User: The target is a 3-hydroxymyristoyl/3-hydroxydecanoyl-(acyl carrier protein) dehydratase from Bacteroidales: MNPYISHFQYPVYSGDSVLELIPQREPMVMVDKFFGIDDRDSFSGLTVTEGNLFCCNGILTEEGVIEHFAQSAAARIGFLFVQNNETVPVGFIGAVSKFSIHAYPRVGNELLTVVSIIQEVENITLAGVKSWVEDELIAEGELKIYLNK

The starting design is a 93-residue minibinder: SRIVKLVGARAIWEALAAEGLIDADLDDPDVEVYAYAVPHGDEVRIMAVQKNPDGTTDAGFLTRSLDDELDVEYEDDDGEPRPLDPETLRELQ

Predicted complex (target, then binder):
């Protein structure tokens, strides 16, 4: 069961507008929807396409999910800067840790991803990340986010 | 555009750990370490990955300009090491 499902109804950014939030460009775009922020949590998505750079034999690879996690955090940061009419920084998303994949997404699946801030100290943010396909938790981990100041 | 596997993934991982970007114990012989590069415009994104014995994965990220000399090699389609220089990065896009 996805306890956050109500947050994934109406994206604020989708398609090409997501590129306003992140510095990555095709073919390296691994987030295609951003739904907003509620308290410590931000909500992002990715529909897996057959031509995705990280797809192999109809399955999104572990590295693809890891990249999606990093770009989900980047989109969150980008949203905050855009909301303040500021230029989105070229951020360095430094590390994913304790990553576990429980099921591999297939072409046509939609990842629904929550980034939850745990702690912020200076220019370093520690966050938890979880991703669902429908009601199945398919992956989780932690992120250390380093912003270039 | 394509993803290329890098030669010397352990050294890349060690460099990330030395910079404090990741927390790693590379003395464990049961860990698997590999690295990839994805060319992206005038930059290249490197992902270094460590597969841990407990089934979890850690990853570190670097972004470098194509104008910077990258002192790394990649595995070509025949499995042979080749320098990952700016000309090659442009051709991989």
């Amino acid at each position: 069961m996805n306890p956050y499902i109500s947050h994934f109804q109406y994206p604020v950014y989708s398609g090409d507008s997501v590129l306003e939030l992140i510095p990555q460009r095709e073919p390296m775009v691994m987030v295609d929807k951003f739904f907003g922020i509620d308290d410590r949590d931000s909500f992002s998505g990715l529909t897996v396409t057959e031509g995705n750079l990280f797809c192999c034999n109809g399955i999104l690879t572990e590295e693809g999910v890891i990249e999606h996690f990093a770009q989900s955090a980047a989109a969150r940061i980008g949203f905050l800067f855009v909301q303040n009419n500021e230029t989105v920084p070229v951020g360095f998303i430094g590390a994913v840790s304790k990553f576990s994949i429980h099921a591999y997404p297939r072409v046509g699946n939609e990842l629904l991803t929550v980034v939850s801030i745990i702690q912020e100290v200076e220019n370093i943010t520690l966050a938890g990340v979880k991703s669902w396909v429908e009601d199945e938790l398919i992956a989780e981990g932690e992120l250390k986010i380093y912003l270039n100041k | 555009s394509r993803i290329v596997k890098l030669v010397g993934a352990r050294a890349i991982w060690e460099a990330l750990a030395a910079e404090g970007l990741i927390d790693a114990d590379l003395d464990d012989p049961d860990v698997e370490v590999y690295a990839y590069a994805v060319p992206h415009g005038d930059e290249v994104r490197i992902m270094a990955v460590q597969k841990n014995p407990d089934g979890t994965t850690d990853a570190g990220f670097l972004t470098r300009s194509l104008d910077d000399e990258l002192d790394v090699e990649y595995e070509d389609d025949d499995g042979e090491p080749r320098p990952l220089d700016p000309e090659t990065l442009r051709e991989l896009q």

How does it sit?

Reply: The binder's fourth strand pairs with a target strand, making backbone hydrogen bonds from Thr57, Ala59 and Phe61 to target Phe99, Val96 and Gly94. Its sheet covers the target helix bearing Glu62, Glu63, Ile66 and Glu67. All structures and binding effects here are computed, not measured.

User: Take leucine in place of both Thr57 and Phe61. Thr57 hydrogen-bonds to target Glu62, and Phe61 touches target Ile66, Ala70, Ala95 and Val96. Should I worry about binding?

Reply: No, it's predicted to improve, making this the running best. Leu57 rests against target Glu62 and Phe99, and Leu61 against target Ile66 and Glu67, with the strands still paired. A smaller, flexible side chain may fit better at 61, though either swap could be responsible.

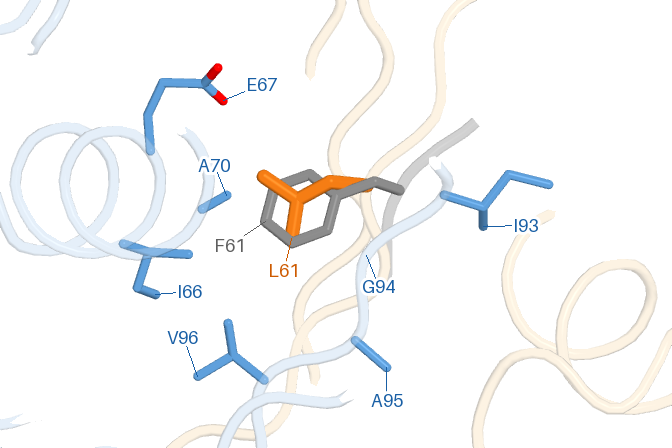
Leucine in place of Phe61 near target Ile66 and Glu67, with the old side chain gray, the new one orange and target residues blue. Here and below, any dashes link polar atoms that lie close in one sampled model; some don't hold up in repeat predictions, and the text doesn't count them.

User: Does glutamine in place of Thr56, with methionine in place of Leu62, cost us anything? Thr56 touches target Lys98 and Phe99, and Leu62 touches target Ile93.

Reply: No, predicted binding holds, and the running best stays. Gln56 gains a hydrogen bond to target Ser100 but leaves target Phe99, while Met62 only grazes target Ile93. The gain and losses may cancel.

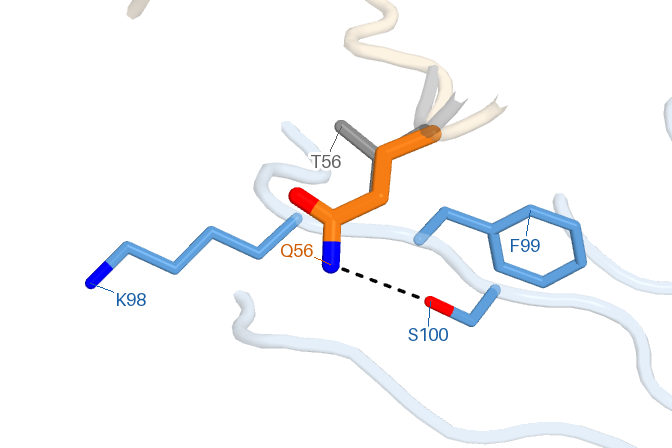
Glutamine in place of Thr56, with target Lys98, Phe99 and Ser100.

User: Is lysine in place of Arg2, with tyrosine in place of Leu61, neutral? Arg2 brushes target Leu53, and Leu61 meets target Ile66 and Glu67.

Reply: No, it's predicted to be detrimental. Lys2 changes little. Tyr61 hydrogen-bonds to target Glu67 and reaches target Ala70 but abandons target Ile66, so the polar bond may not repay the lost hydrophobic contact.

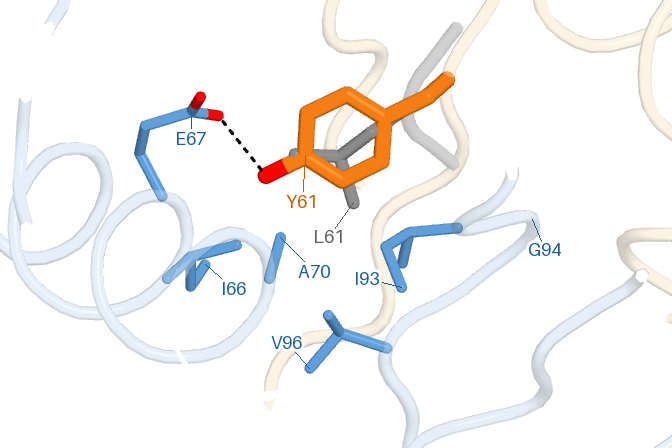
Tyrosine in place of Leu61, with target Ile66, Glu67 and Ala70.

User: Is tyrosine in place of Ile3, with lysine in place of Arg45, an upgrade? Ile3 touches target Leu53 and Phe54. Arg45 lies against target Met28 and forms a salt bridge with target Glu67.

Reply: No, it's a predicted downgrade. Lys45 keeps the bridge but loses target Met28, and Tyr3 loses target Leu53. Preserving charge apparently isn't enough when packing thins.

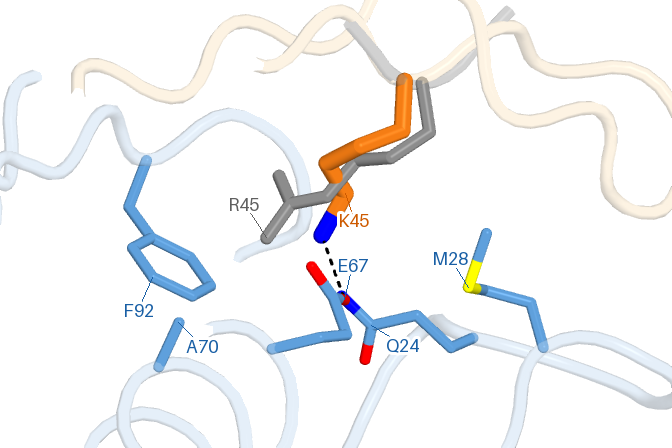
Lysine in place of Arg45, with target Met28 and Glu67.

User: Would tyrosine in place of that same Arg45 improve our hit, alongside leucine in place of Thr56, which touches target Lys98 and Phe99?

Reply: No, the prediction is a setback. Tyr45 keeps target Met28 but cannot form the salt bridge, and Leu56 trades target Phe99 for target Ser100. Arginine may suit 45 because it supplies both charge and packing.

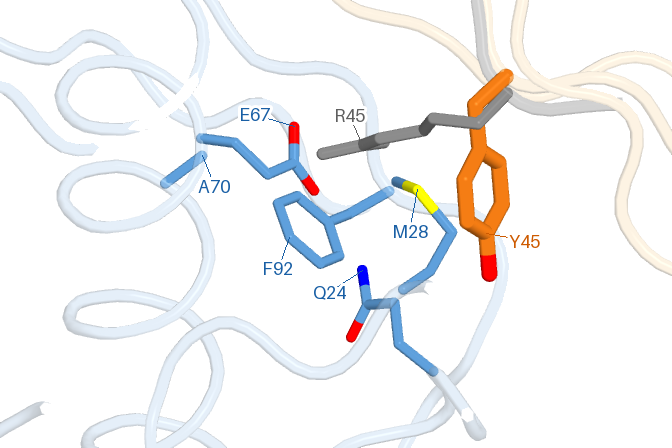
Tyrosine in place of Arg45, with target Met28 and Glu67.

User: Leu57 touches target Glu62 and Phe99, and Leu62 touches target Ile93. Could serine in place of Leu57 and tyrosine in place of Leu62 wreck binding?

Reply: No, modelled binding is about the same, so the running best stands. Ser57 hydrogen-bonds to target Glu62, Tyr62 keeps target Ile93, and binder Lys51 regains a salt bridge to target Glu62. Polar bonds may make up for the smaller side chain at 57.

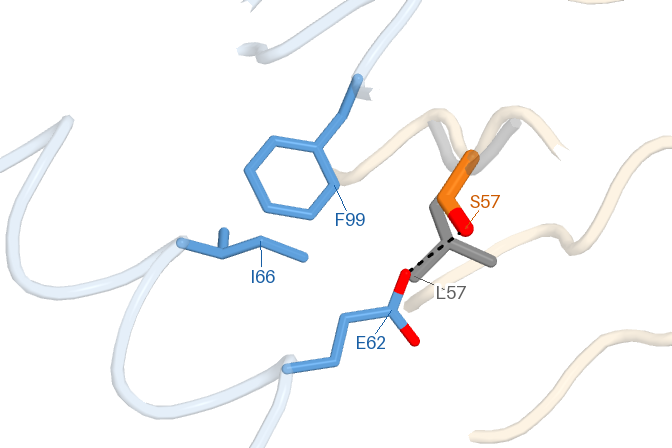
Serine in place of Leu57, with target Glu62 and Phe99.

User: Do valine in place of Trp13 and threonine in place of Asp85 cost us binding? Neither old residue has a steady target contact.

Reply: No, predicted binding gains, and this becomes the running best. The new residues make no steady contact either. Binder Asp23 picks up a hydrogen bond to target Ser97 as binder Asp58 stops packing there, but the contacts don't clearly explain the gain.

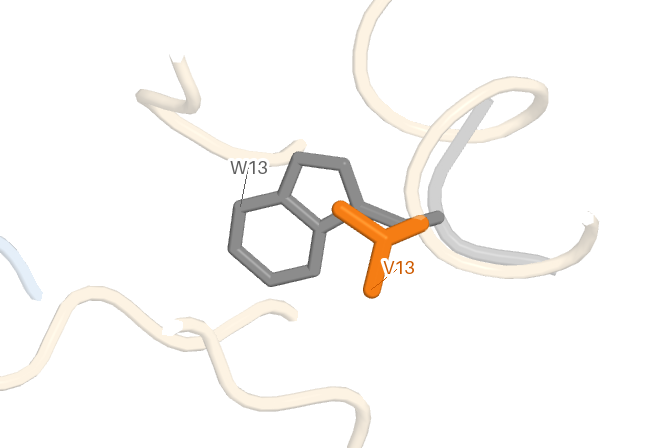
Valine in place of Trp13, with no target residue close enough to draw.

User: Is leucine in place of Gly20, with methionine in place of Asp58, neutral? Gly20's backbone hydrogen-bonds to target Tyr146, and Asp58 bonds to the backbone of target Lys98.

Reply: No, it's computed to be harmful. Those bonds disappear, as does binder Asp23's. Met58 leans on target Ser97, while Leu20 merely skims target Ile93, Gly94 and Ala95. Methionine cannot replace aspartate as a strong hydrogen-bond acceptor, and the loop may need glycine's flexibility.

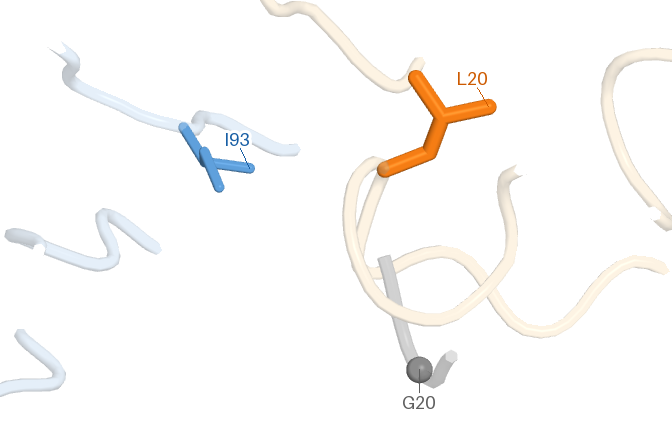
Leucine in place of Gly20 near target Ile93, with the old binder laid onto the new pose.

User: Consider valine in place of Ile3, tyrosine in place of Asp23, glutamate in place of Tyr34 and asparagine in place of Gly55. Ile3 touches target Leu53 and Phe54, Asp23 bonds to target Ser97, Tyr34 bonds to target Glu63, and Gly55 grazes target Phe99. An upgrade?

Reply: No, a downgrade is expected. Val3 loses target Leu53, Tyr23 has no steady partner, and Asn55 changes little. Glu34 puts negative charge beside target Glu63, so repulsion probably contributes.

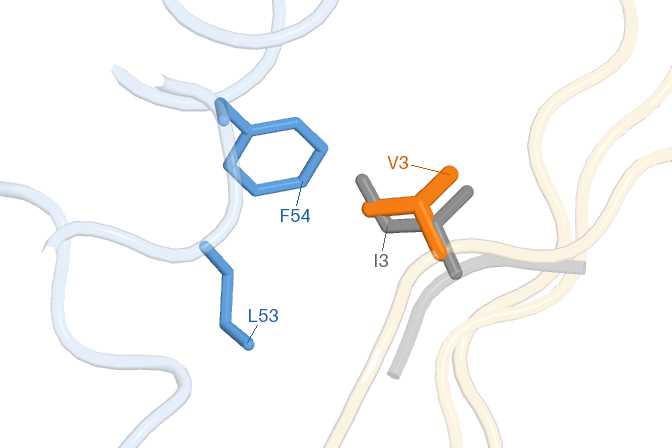
Valine in place of Ile3, with target Leu53 and Phe54.

User: Would methionine in place of Leu21 and phenylalanine in place of Ala59 improve our hit? Leu21 touches target Ile93 and Tyr146, and Ala59 sits against target Ile66.

Reply: No, that's a large predicted setback. Met21 loses target Tyr146. Phe59 adds contact with target Glu63 and Phe99, but binder Tyr34 and Val38 lose contacts, suggesting the ring props the surfaces apart.

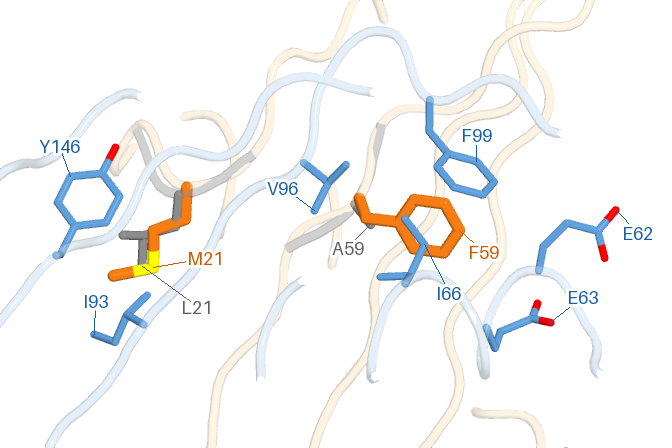
Phenylalanine in place of Ala59 and methionine in place of Leu21, with target Glu63, Ile66, Ile93, Phe99 and Tyr146.

User: Should I worry about alanine in place of Asp58 and valine in place of Leu61? Asp58 bonds to target Lys98's backbone, and Leu61 meets target Ile66 and Glu67.

Reply: Yes, binding is predicted to worsen. Ala58 loses its hydrogen bond, and Val61 retains only the backbone bond to target Gly94. Valine suits strands but is probably too short to reach the helix.

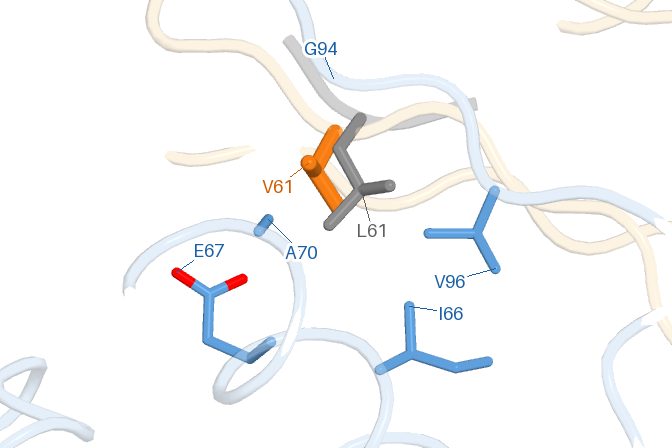
Valine in place of Leu61, with target Ile66, Glu67 and Gly94.

User: Does glutamine in place of that Leu61 cost us anything, together with valine in place of Ile3, which touches target Leu53 and Phe54?

Reply: Yes, a great deal of predicted binding. Val3 keeps both partners here, but Gln61 hardly contacts the target and loses the backbone bond. A polar amide in this hydrophobic spot is the likelier cause.

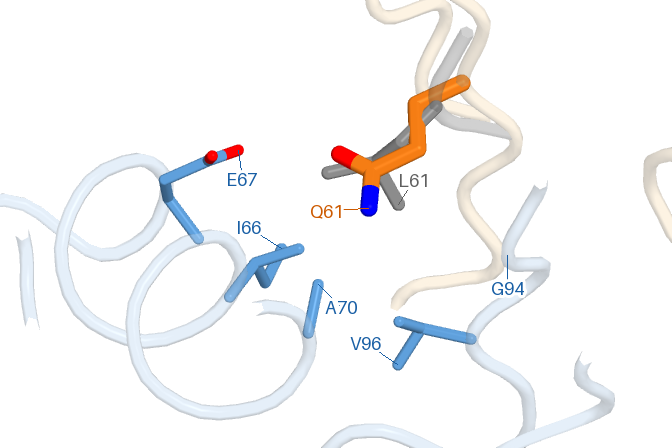
Glutamine in place of Leu61, with target Ile66, Glu67 and Gly94.

User: Now serine in place of Asp23, arginine in place of His40, isoleucine in place of Arg45 and tyrosine in place of Leu61. The old residues engage target Ser97, Arg25, Met28 with Glu67, and Ile66 with Glu67, respectively. Neutral?

Reply: No, it's modelled as strongly detrimental. Ser23 and Ile45 make no steady contact, Arg40 just brushes target Gln24, and Tyr61 again bonds to target Glu67 while leaving target Ile66. The losses probably add up.

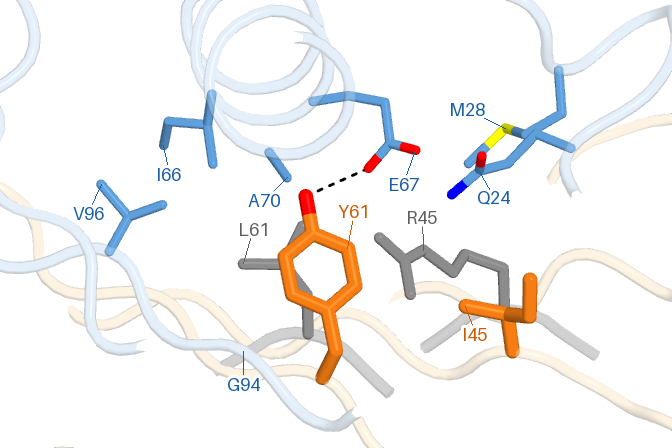
Tyrosine in place of Leu61 and isoleucine in place of Arg45, with target Met28, Ile66 and Glu67.

User: How about asparagine in place of Asp28, leucine in place of Val49, histidine in place of Lys51 and threonine in place of Leu57? Only Leu57 has steady contacts, with target Glu62, Lys98 and Phe99. An upgrade?

Reply: Yes, a predicted upgrade and the new running best. Leu49 reaches target Ile66, His51 and the restored Thr57 hydrogen-bond to target Glu62, and Asn28 makes no steady contact. Matching hydrophobic with hydrophobic and donors with an acid plausibly helps, though no swap is isolated.

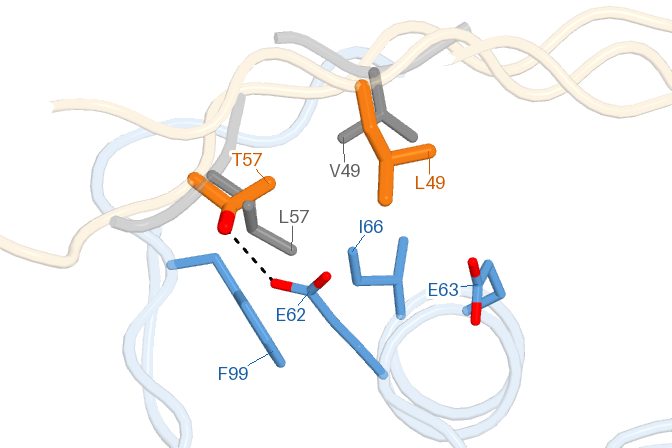
Threonine in place of Leu57 and leucine in place of Val49, with target Glu62, Ile66 and Phe99.

User: Would tyrosine in place of Ser1, phenylalanine in place of His40, serine in place of Leu49 and alanine in place of Leu61 improve our hit? Ser1 touches target Pro27, His40 engages target Gln24, Arg25 and Met28, and both leucines touch target Ile66.

Reply: No, it's a major computed setback, and the pose shifts. Tyr1 adds target Met28, Phe40 keeps only target Gln24, and Ser49 bonds to target Glu62. Ala61 pairs with target Val96 instead of Gly94. Removing both leucines may let the strand slip.

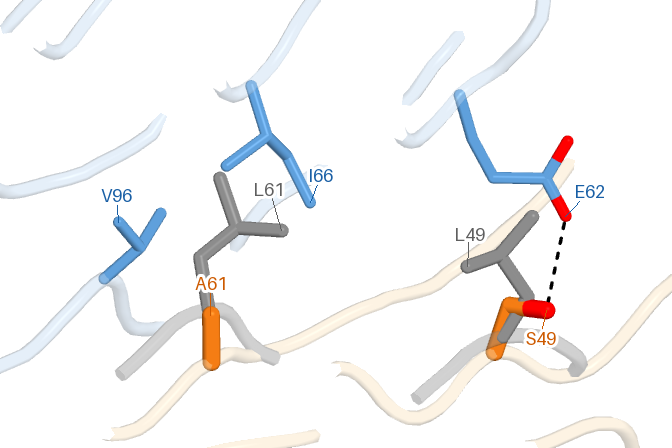
Alanine in place of Leu61 and serine in place of Leu49 near target Glu62, Ile66 and Val96, with the old binder laid onto the new pose.

User: Should I worry about just tyrosine in place of Ser1 and alanine in place of Leu61, which touch target Pro27 and Ile66 respectively?

Reply: Yes, predicted binding is far worse. Tyr1 adds contact with target Leu53 and a bond to target Gly51's backbone, but Ala61 has no steady contact. Losing leucine's anchoring seems the likelier cause.

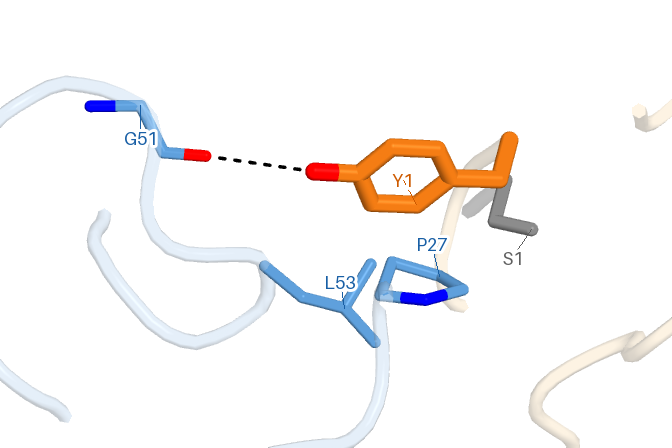
Tyrosine in place of Ser1, with target Pro27, Gly51 and Leu53.

User: Which design is best overall?

Reply: The one carrying Val13, Asn28, Leu49, His51, Leu61 and Thr85, with Thr57 back as it began. It has a confidently modelled interface and is predicted to bind far better than the start: SRIVKLVGARAIVEALAAEGLIDADLDNPDVEVYAYAVPHGDEVRIMALQHNPDGTTDAGLLTRSLDDELDVEYEDDDGEPRPLTPETLRELQ

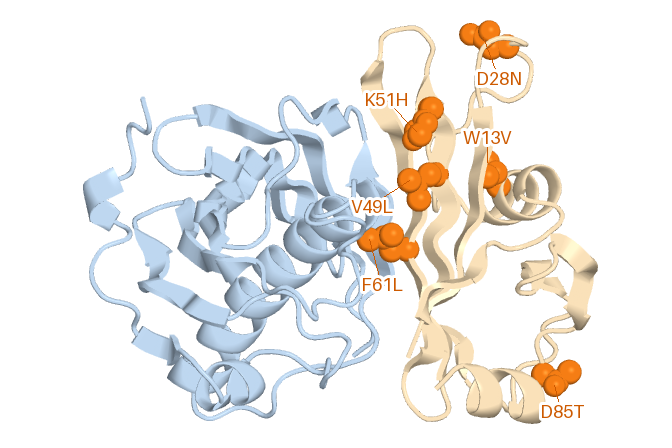
The whole final complex, with the target pale blue, the binder pale orange and side chains that differ from the start as orange spheres.

User: What does this target want from a binder?

Reply: The predictions favor a strand paired with target Gly94, Val96 and Phe99, and well-fitted hydrophobic side chains around target Ile66: leucine at binder positions 49 and 61, and small alanine at 59. They favor hydrogen-bond donors, His51 and Thr57, facing target Glu62, and Arg45 spanning target Met28 and Glu67. At the edges, they support keeping binder Ile3 on target Leu53 and Phe54, Gly20 and Leu21 by target Tyr146, His40 by target Arg25, and Asp58 by target Lys98's backbone. Binder positions 56, 57 and 62 look more tolerant.

Since the swaps come in groups, individual preferences are inferences. Still, the predictions argue against short or polar residues at 61, bulk at 59, negative charge beside target Glu63, and giving up Arg45's charge or packing.